The target is a putative zinc ribbon domain-containing protein from Bacillota.

Target sequence: MKICQSCGMGIEQDEQKGTNVDATLSEEYCIFCFKDGAFTNDLTIDQYVEIGLDYSPEYQAAGTEEEKTRIKVQARTYLATLKRWK

Starting nanobody, numbered sequentially like the target: QVQLVESGGGLVQPGGSLRLSCAASGSLSIFSTMGWYRQAPGKQRELVAHISFFGTTKYADSVKGRFTISRDNAKNTVYLQMNSLKPEDTAVYYCNEEGVDLGGPKGGDIIIFDSWGQGTQVTVSS

Structure prediction before any mutation:
């Protein structure tokens, strides 16, 4: 299954794919992450995780610092497997 | 915007099983949570189960051991397997997704969402 190499979203359908500078569809990045040949943000992986976690219902509901840390490590570890973040 | 489409509801006898599906049209980030809520006539909507992108689950006490939530990230679909159904499980079941998408269609905007499906009726009756 083809996934966005920035956020992990599935991109099997053309409607899910981002765009290259020449307006052709990206086969590596989704429409939310990649437009006109560039990422839609210039965050580092750590910044990406911190911003995303501020809005994560799982993270916000975590009852201990140990649980919060586990969620953060899990998210960062997953992202680090994707091409954008290597 | 994310659209959620529920399916799999219906009429079933007590002790029976149903499997609900919720397909999301706009894929969501790893920071989202999907789940199922239900609302019986004259009652408030209540959480049934939710699951994170990475598979962490929570269940209402009333369904533990009988219902199983699962997620297929490749299909952006969440499932609720409902076994040992009881008349008190009769309700409209709603799919919900909460979370954030970083890098919205306007170049880097943060998209915060709390999306609901239209609901699917589950009726448990002899």
């Amino acid at each position: 299954m083809k996934i966005c190499q920035s956020c992990g979203m599935g991109i099997e359908q053309d409607e899910q794919k981002g765009t290259n500078v020449d307006a052709t569809l990206s086969e590596e990045y989704c429409i939310f992450c990649f437009k006109d040949g560039a990422f839609t943000n210039d965050l580092t992986i750590d910044q990406y995780v911190e911003i995303g976690l501020d809005y994560s219902p799982e993270y916000q509901a975590a009852g201990t610092e140990e649980e919060k840390t586990r969620i953060k490590v899990q998210a960062r570890t997953y992202l680090a497997t994707l091409k954008r973040w290597k | 915007q994310v659209q959620l489409v529920e399916s799999g509801g219906g009429l079933v006898q007590p002790g029976g099983s149903l499997r609900l599906s919720c397909a999301a049209s706009g894929s969501l980030s790893i920071f989202s949570t999907m789940g199922w809520y239900r609302q019986a006539p004259g009652k408030q909507r209540e959480l049934v189960a939710h699951i994170s992108f990475f598979g962490t689950t929570k269940y209402a006490d009333s369904v533990k051991g009988r219902f199983t939530i699962s997620r297929d990230n490749a299909k952006n679909t969440v499932y609720l397997q409902m076994n040992s159904l009881k008349p008190e499980d009769t309700a409209v079941y709603y799919c919900n997704e909460e979370g954030v998408d970083l890098g919205g269609p306007k170049g880097g905007d943060i998209i915060i969402f709390d999306s609901w499906g239209q609901g699917t009726q589950v009726t448990v009756s002899s």

All structures and binding effects here are computed rather than measured, and may be mistaken.

## Trial 1: Positions 53 and 103

Problem: The binder's Phe53 packs on target Tyr78, and its Gly103 grazes target Phe32 and Thr40. How would affinity compare after p.Phe53Thr and p.Gly103Val?

Solution: Predicted affinity is lower, so the starting nanobody remains the working design. Thr53 has no steady contact, and Val103 only brushes target Thr40. Lost aromatic packing may contribute.

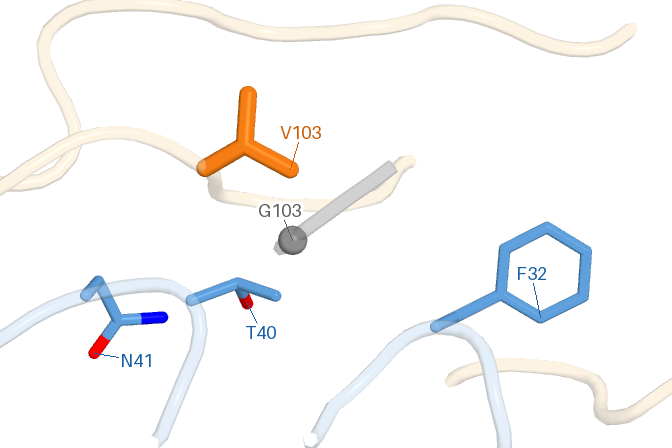
p.Gly103Val near target Phe32, Thr40 and Asn41, with the old side chain gray, the new orange and target residues blue. These views use one predicted model apiece and draw its polar contacts as dashes; the text counts only contacts that most of the models share.

## Trial 2: Positions 27, 31 and 52

Problem: Binder Ser27 touches target Met9, Phe31 packs on target Tyr48, Gly52, Leu53 and Ser56, and Ser52 hydrogen-bonds to target Glu58. What do p.Ser27Ala, p.Phe31Gly and p.Ser52Phe do to binding strength?

Solution: Predicted strength decreases, and the edits are dropped. Ala27 and Gly31 hardly reach the target, while Phe52 packs on target Pro57 and Glu58 without serine's hydrogen bond. Removing the Phe31 ring from a helix face is plausibly costly.

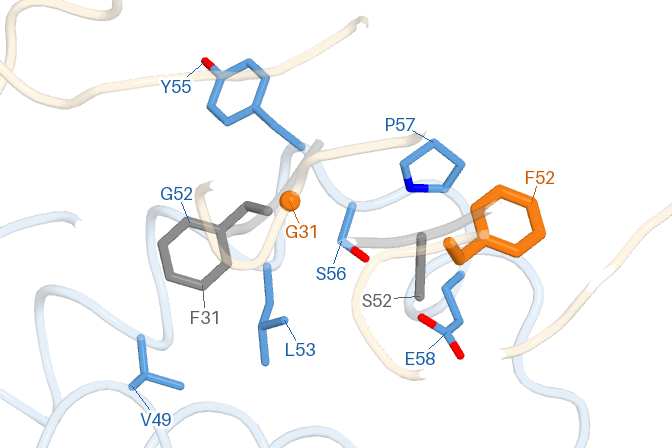
p.Phe31Gly and p.Ser52Phe beside target Gly52, Leu53, Ser56, Pro57 and Glu58.

## Trial 3: Positions 100, 101 and 104

Problem: In the binder's CDR3 loop, Val100 packs on target Tyr55, Asp101 on target Phe32, and Gly104 skims target Phe32 and Thr40. Do p.Val100Ile, p.Asp101Gly and p.Gly104Gln enhance binding?

Solution: No, modelled binding is diminished, and they are discarded. Ile100 additionally reaches target Gly52 and Gln104 stays peripheral, but Gly101 loses contact, suggesting that target Phe32 needs a side chain against it.

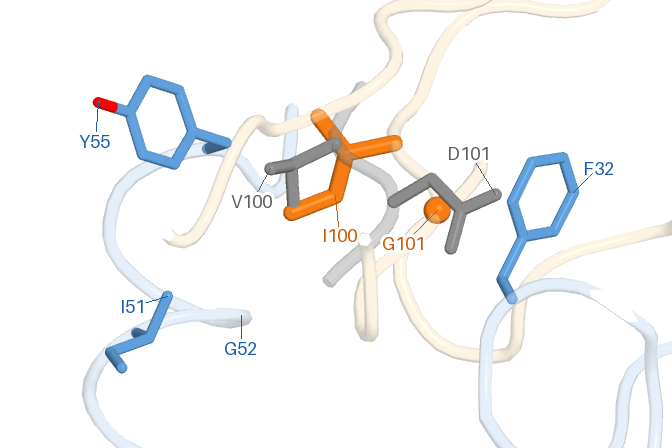
p.Val100Ile and p.Asp101Gly near target Phe32, Gly52 and Tyr55.

## Trial 4: Position 54

Problem: Binder Phe54, in CDR2, lies against helical target residues Gln74, Ala75 and Tyr78. Is p.Phe54His positive, negative or null for affinity?

Solution: Most likely null, by prediction, so Phe54 stays. His54 retains only target Gln74, while binder Gly104 gains a backbone hydrogen bond to target Thr40. This site seems to tolerate a smaller, more polar ring.

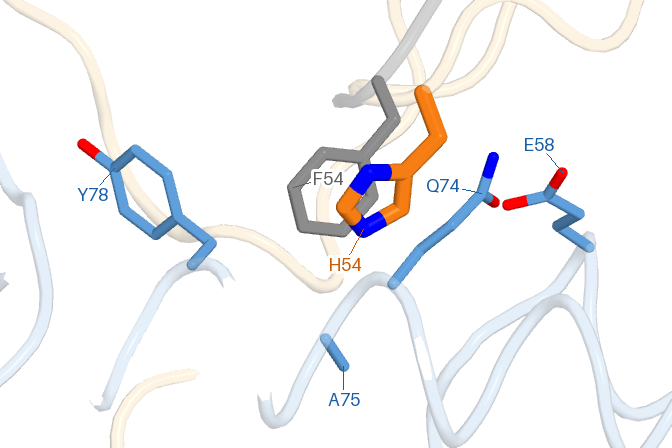
p.Phe54His beside target Gln74, Ala75 and Tyr78.

## Trial 5: Position 100

Problem: Binder Val100 rests on the helical target residue Tyr55. Does p.Val100Gln make a better binder than the working design?

Solution: No, it is predicted to be poorer, so valine stays. Gln100 still packs on target Tyr55 and hydrogen-bonds to the backbone of target Gly52. That bond may not repay the cost of stripping water from a flexible amide.

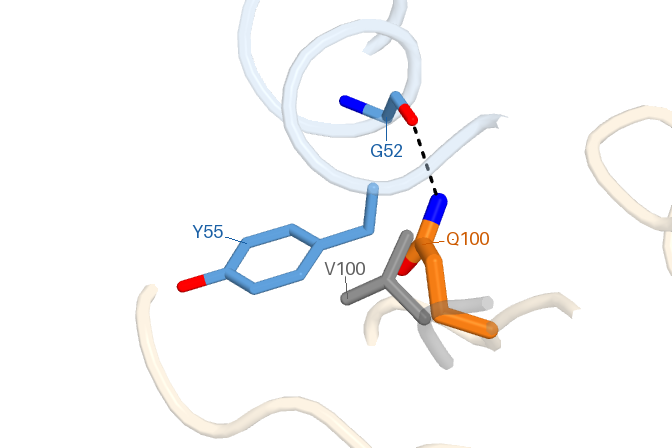
p.Val100Gln beside target Gly52 and Tyr55.

## Trial 6: Positions 54, 56 and 99

Problem: Binder Phe54 covers target Gln74, Ala75 and Tyr78, Thr56 hydrogen-bonds to target Glu58, and Gly99 grazes target Tyr55 and Pro57. Any benefit from p.Phe54Met, p.Thr56Tyr and p.Gly99Pro?

Solution: None; the set is a large predicted liability and is dropped. No reliable binding arrangement emerges, so contacts cannot explain the result. Tyrosine's bulk or proline's backbone restriction might contribute.

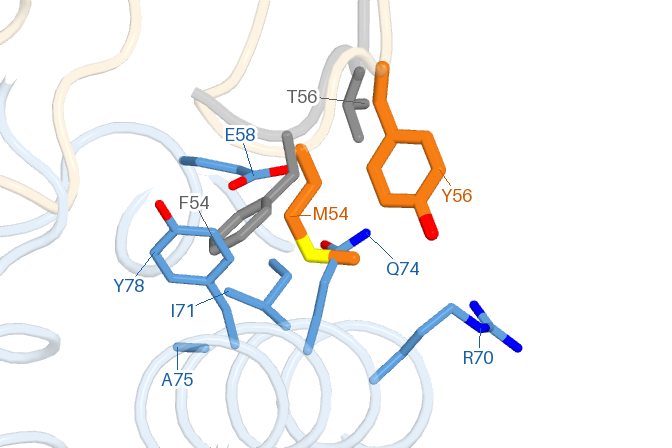
p.Phe54Met and p.Thr56Tyr, laid onto the earlier design's pose, near target Glu58, Gln74 and Tyr78.

## Trial 7: Position 56

Problem: Binder Thr56 hydrogen-bonds to target Glu58. Imagine a version differing only by p.Thr56Asn. How would its affinity compare?

Solution: Predicted affinity is higher, and this becomes the working design. Asn56 bonds to both target Glu58 and Gln74 and packs on Glu58. Its short amide, able to donate and accept hydrogen bonds, probably helps by bridging two target helices.

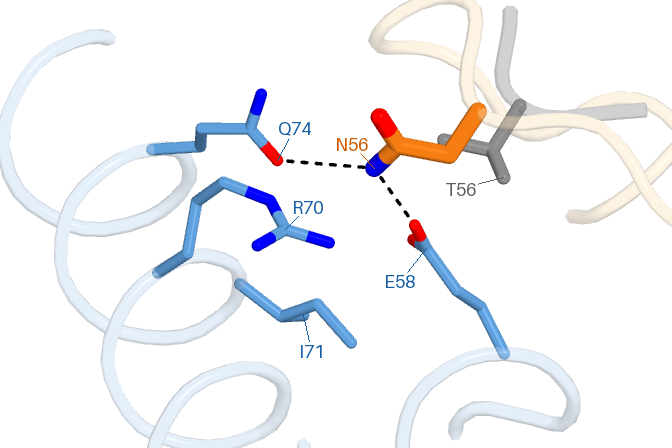
p.Thr56Asn among target Glu58, Arg70, Ile71 and Gln74.

## Trial 8: Positions 101, 104 and 112

Problem: Binder Asp101 now touches target Cys7 and Phe32 and hydrogen-bonds to target Tyr48. Binder Gly104 skims target Thr40 and Asn41, and Ile112 packs on target Tyr55. How do p.Asp101Ile, p.Gly104Ser and p.Ile112Glu affect binding strength?

Solution: Computed strength increases, and all three are carried forward. Ile101 packs on target Phe32, Ser104 brushes target Thr40, and Glu112 still meets target Tyr55. The contacts show no obvious gain, though a hydrophobic side chain may suit Phe32 better than a charge.

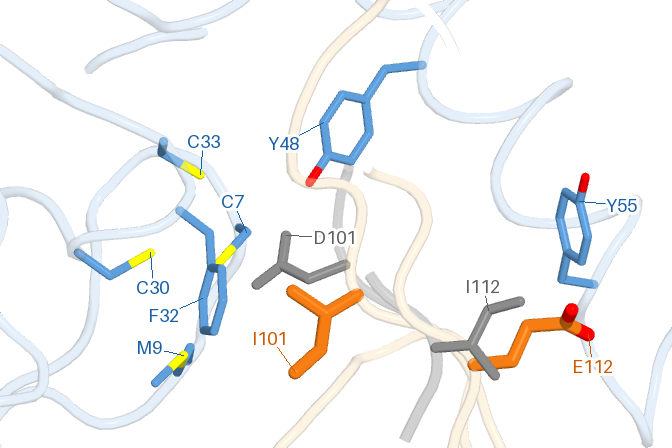
p.Asp101Ile and p.Ile112Glu near target Cys7, Phe32, Tyr48 and Tyr55.

## Trial 9: Positions 28, 30 and 53

Problem: Binder Leu28 grazes target Gly8 and Met9, Ile30 packs on target Tyr78 and Leu79, and Phe53 also meets that tyrosine. Is binding enhanced by p.Leu28Phe, p.Ile30Leu and p.Phe53Leu?

Solution: No, it is predicted to diminish, and none is kept. Phe28 stays marginal and Leu30 adds target Ala75, but Leu53 loses target Tyr78. As in trial 1, the missing ring is a suspect.

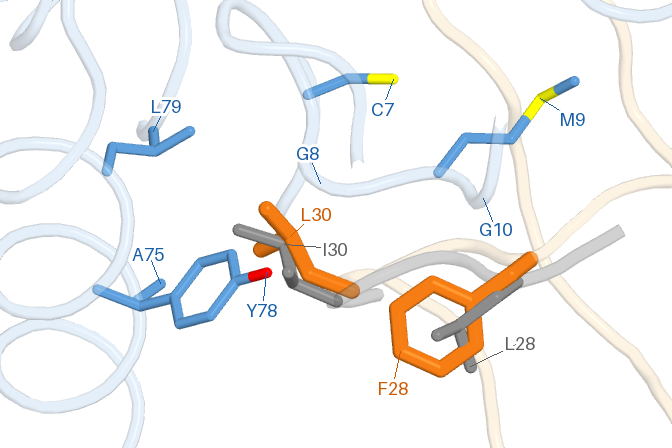
p.Ile30Leu and p.Leu28Phe near target Gly8, Met9, Ala75, Tyr78 and Leu79.

## Trial 10: Position 56

Problem: Binder Asn56 hydrogen-bonds to target Glu58 and Gln74. Would you rate p.Asn56Met positive, negative or null?

Solution: Most likely negative for predicted affinity, so asparagine stays. Met56 packs on target Glu58 and Glu67 but forms neither hydrogen bond. This polar patch apparently rewards bonding partners over hydrophobic bulk.

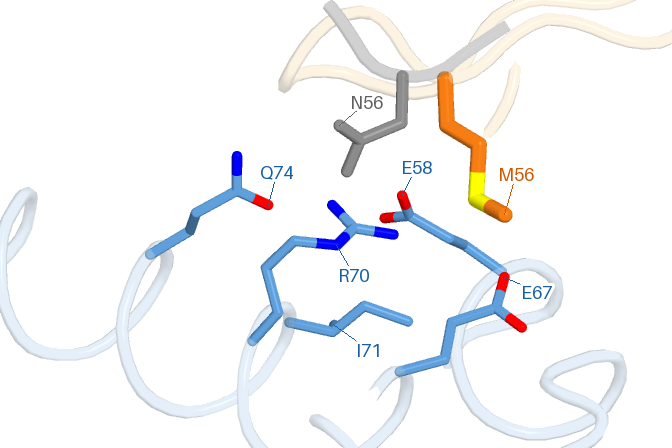
p.Asn56Met among target Glu58, Glu67 and Gln74.

## Trial 11: Positions 52, 98 and 110

Problem: Binder Ser52 bonds to target Glu58, Glu98 packs on target Pro57, and Ile110 on target Tyr55. Do p.Ser52Asn, p.Glu98Pro and p.Ile110Ser give a better binder?

Solution: No, the prediction is far poorer, and they are discarded. Asn52 and Pro98 keep their partners, but Ser110 loses target Tyr55 and binder Asn56 loses target Glu58. Either loss could matter, as could loop strain from proline.

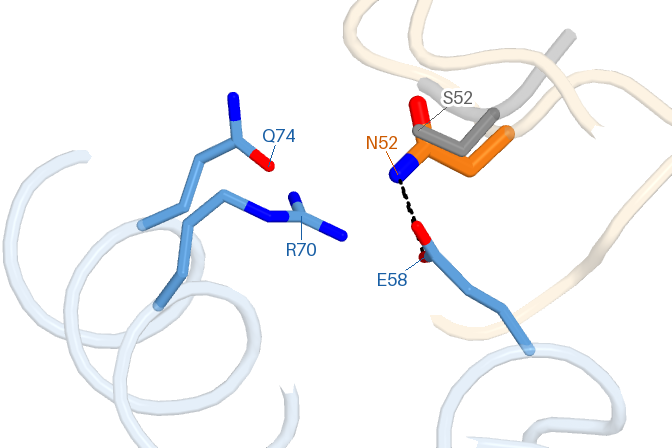
p.Ser52Asn near target Glu58, Arg70 and Gln74.

## Trial 12: Positions 28, 54 and 101

Problem: Binder Leu28 skims target Gly8 and Met9, Phe54 covers target Gln74, Ala75 and Tyr78, and Ile101 meets target Phe32. Any gain from p.Leu28Val, p.Phe54Tyr and p.Ile101Thr?

Solution: None; they are a predicted liability and are dropped. Val28 stays marginal, Tyr54 loses target Tyr78, and Thr101 keeps target Phe32. His54 lost the same contact harmlessly, so threonine's polarity may matter more.

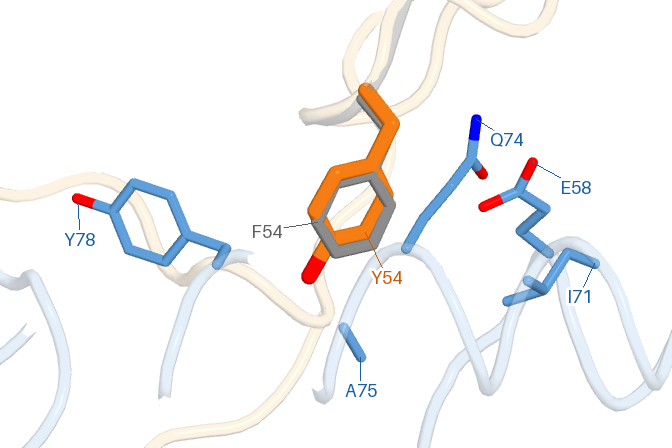
p.Phe54Tyr beside target Gln74, Ala75 and Tyr78.

## Trial 13: Position 105

Problem: Binder Pro105 packs on target loop residues Thr40 and Asn41. How would affinity compare with p.Pro105Lys alone?

Solution: Predicted affinity is roughly unchanged, so proline stays. Lys105 only brushes the same pair, suggesting that this packing contributes little.

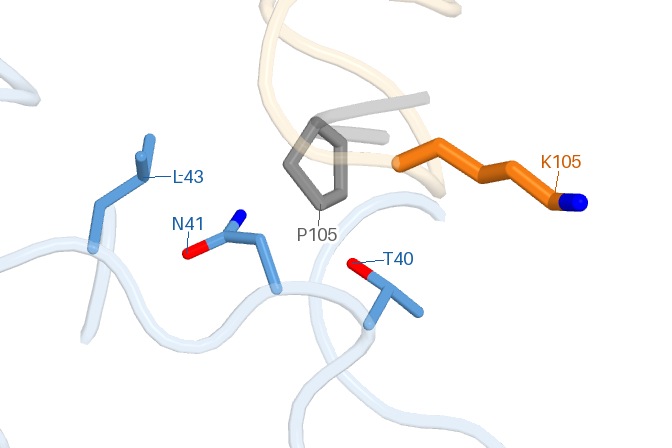
p.Pro105Lys near target Thr40, Asn41 and Leu43.

## Trial 14: Positions 29 and 110

Problem: Binder Ser29, in CDR1, has no steady target contact, while Ile110 packs on target Tyr55. What is the impact of p.Ser29Gly and p.Ile110Arg?

Solution: Predicted binding strength increases, and both join the working design. Arg110 packs on target Tyr55 and also hydrogen-bonds to it. Gly29 only grazes target Cys7, Gly8 and Met9, but binder Ser27 and Ile30 gain backbone-to-backbone hydrogen bonds with target Gly10 and Cys7, respectively. Glycine may let CDR1 settle against this loop, though either edit could drive the gain.

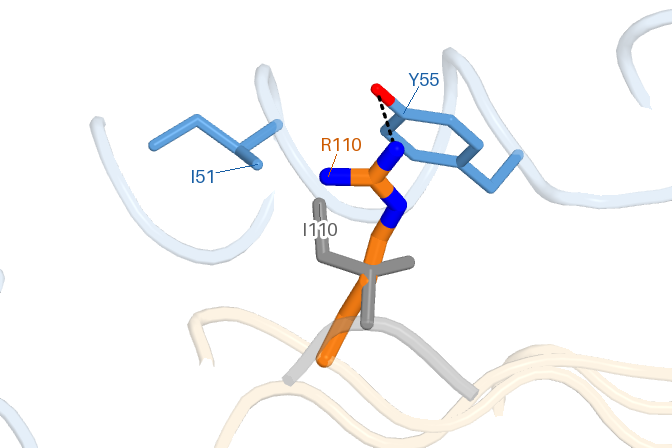
p.Ile110Arg beside target Ile51 and Tyr55.

## Trial 15: Positions 103, 110 and 111

Problem: Binder Gly103 skims target Phe32, Thr40 and Asn41, Arg110 bonds to target Tyr55, and Ile111 packs on target Phe32. Do p.Gly103Asp, p.Arg110Gln and p.Ile111Phe enhance binding?

Solution: No, computed binding is diminished, and none is retained. Asp103 and Phe111 pack on target Phe32, and Gln110 meets target Tyr55 without a hydrogen bond. Binder Ser104 also loses a backbone bond to target Phe32, suggesting that CDR3 has shifted.

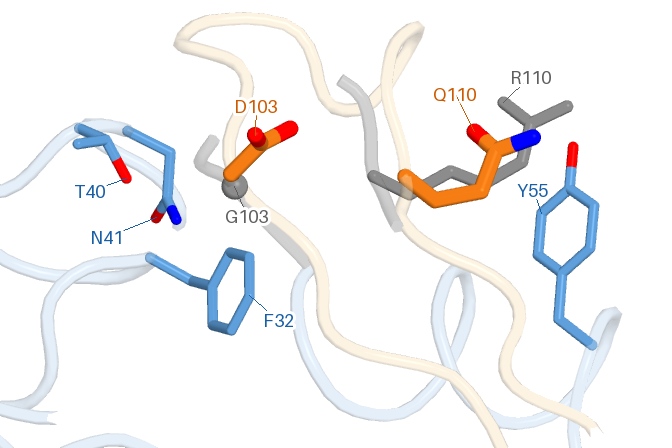
p.Gly103Asp and p.Arg110Gln near target Phe32, Thr40, Asn41 and Tyr55.

## Trial 16: Positions 52, 101 and 112

Problem: Binder Ser52 bonds to target Glu58, Ile101 now packs on target Cys7, Met9 and Phe32, and Glu112 grazes target Tyr55. Are p.Ser52Thr, p.Ile101Val and p.Glu112Arg together positive, negative or null?

Solution: Strongly negative, by prediction, so they are dropped. Thr52 touches target Glu58 without bonding, Val101 keeps only target Phe32, and Arg112 has no steady contact. Even conservative swaps can evidently cost interactions, although the charge reversal may also contribute.

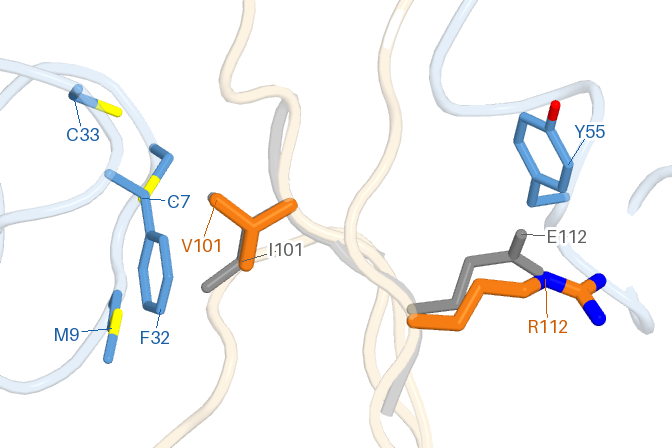
p.Ile101Val and p.Glu112Arg near target Cys7, Met9, Phe32 and Tyr55.

## Trial 17: Positions 29 and 103

Problem: Binder Gly29 grazes target Cys7, Gly8 and Met9, and Gly103 skims target Phe32, Thr40 and Asn41. Do p.Gly29Tyr and p.Gly103Glu make a better binder?

Solution: No, a far poorer one is predicted, and both glycines stay. Tyr29 packs on target Met9, while Glu103 packs on target Phe32 and forms a salt bridge with target Lys35. Yet both CDR1 backbone-to-backbone bonds vanish, so the added side chains probably disturb a close fit.

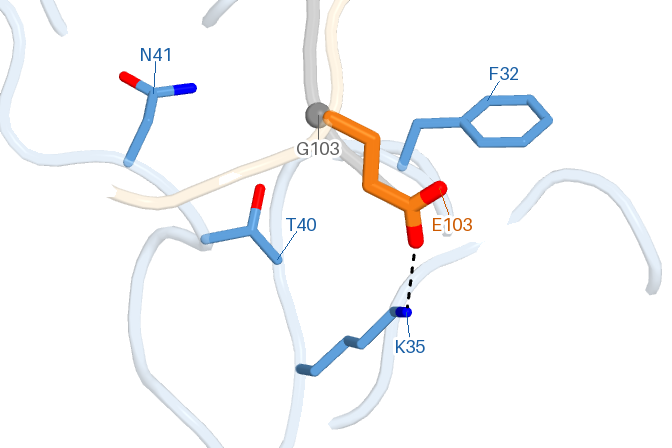
p.Gly103Glu near target Phe32, Lys35, Thr40 and Asn41.

## Trial 18: Positions 29 and 105

Problem: Binder Gly29 skims the target's Cys7 loop. Binder Pro105 now packs on target Ile31 and Phe32, with a backbone hydrogen bond to target Lys35. Any benefit from p.Gly29Leu and p.Pro105Phe?

Solution: None; the predicted loss is large, and both are discarded. Leu29 has no steady contact, and Phe105 moves to target Ile51. The CDR1 backbone bonds disappear again, suggesting that position 29 has little room.

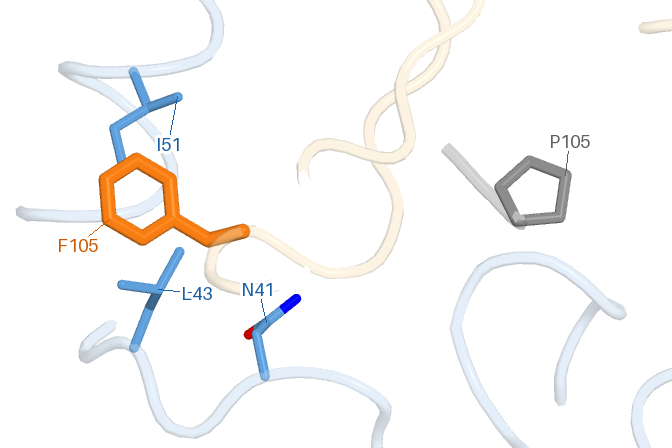
p.Pro105Phe near target Asn41, Leu43 and Ile51, with the old binder laid onto the new pose.

## What the target wants

The best design comes from trial 14 and carries p.Ser29Gly, p.Thr56Asn, p.Asp101Ile, p.Gly104Ser, p.Ile110Arg and p.Ile112Glu. It is predicted to bind far better than the starting nanobody, with a confidently modelled interface.

Final sequence: QVQLVESGGGLVQPGGSLRLSCAASGSLGIFSTMGWYRQAPGKQRELVAHISFFGNTKYADSVKGRFTISRDNAKNTVYLQMNSLKPEDTAVYYCNEEGVILGSPKGGDRIEFDSWGQGTQVTVSS

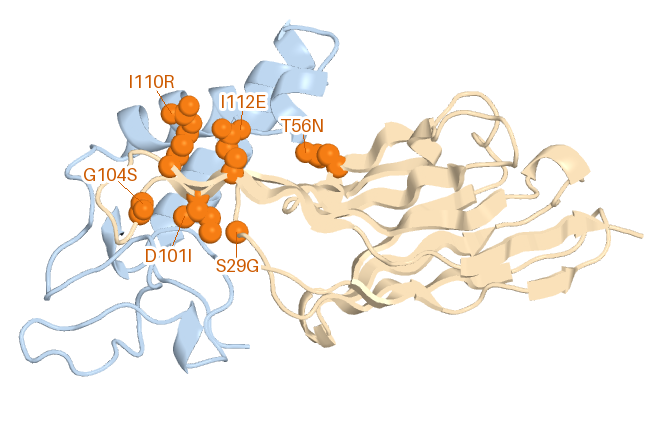
The final complex, with the target pale blue, the binder pale orange and side chains that differ from the start as orange spheres.

The predictions favor hydrophobic packing on the target's helices: binder Phe31 near target Tyr48 and Leu53, Leu102 near target Tyr48 and Ile51, Val100 on target Tyr55, and Ile30, Phe53 and Phe54 around target Tyr78. Binder Ile101, Ile111 and Phe113 likewise gather on the target's loop residue Phe32.

At target Glu58 they favor small hydrogen-bonding side chains, binder Ser52 and Asn56, with Asn56 also reaching target Gln74. Binder Lys58 adds a salt bridge to target Glu67, and Arg110 offers target Tyr55 both packing and a hydrogen bond. Glycines at binder positions 29 and 103 appear to allow backbone bonding with the target's loops.

The predictions disfavor methionine at binder position 56 and glutamine at 100. Less certainly, because those edits came in groups, they argue against enlarging either glycine, shrinking Ile101, replacing Ser52 or removing the rings at 31 and 53.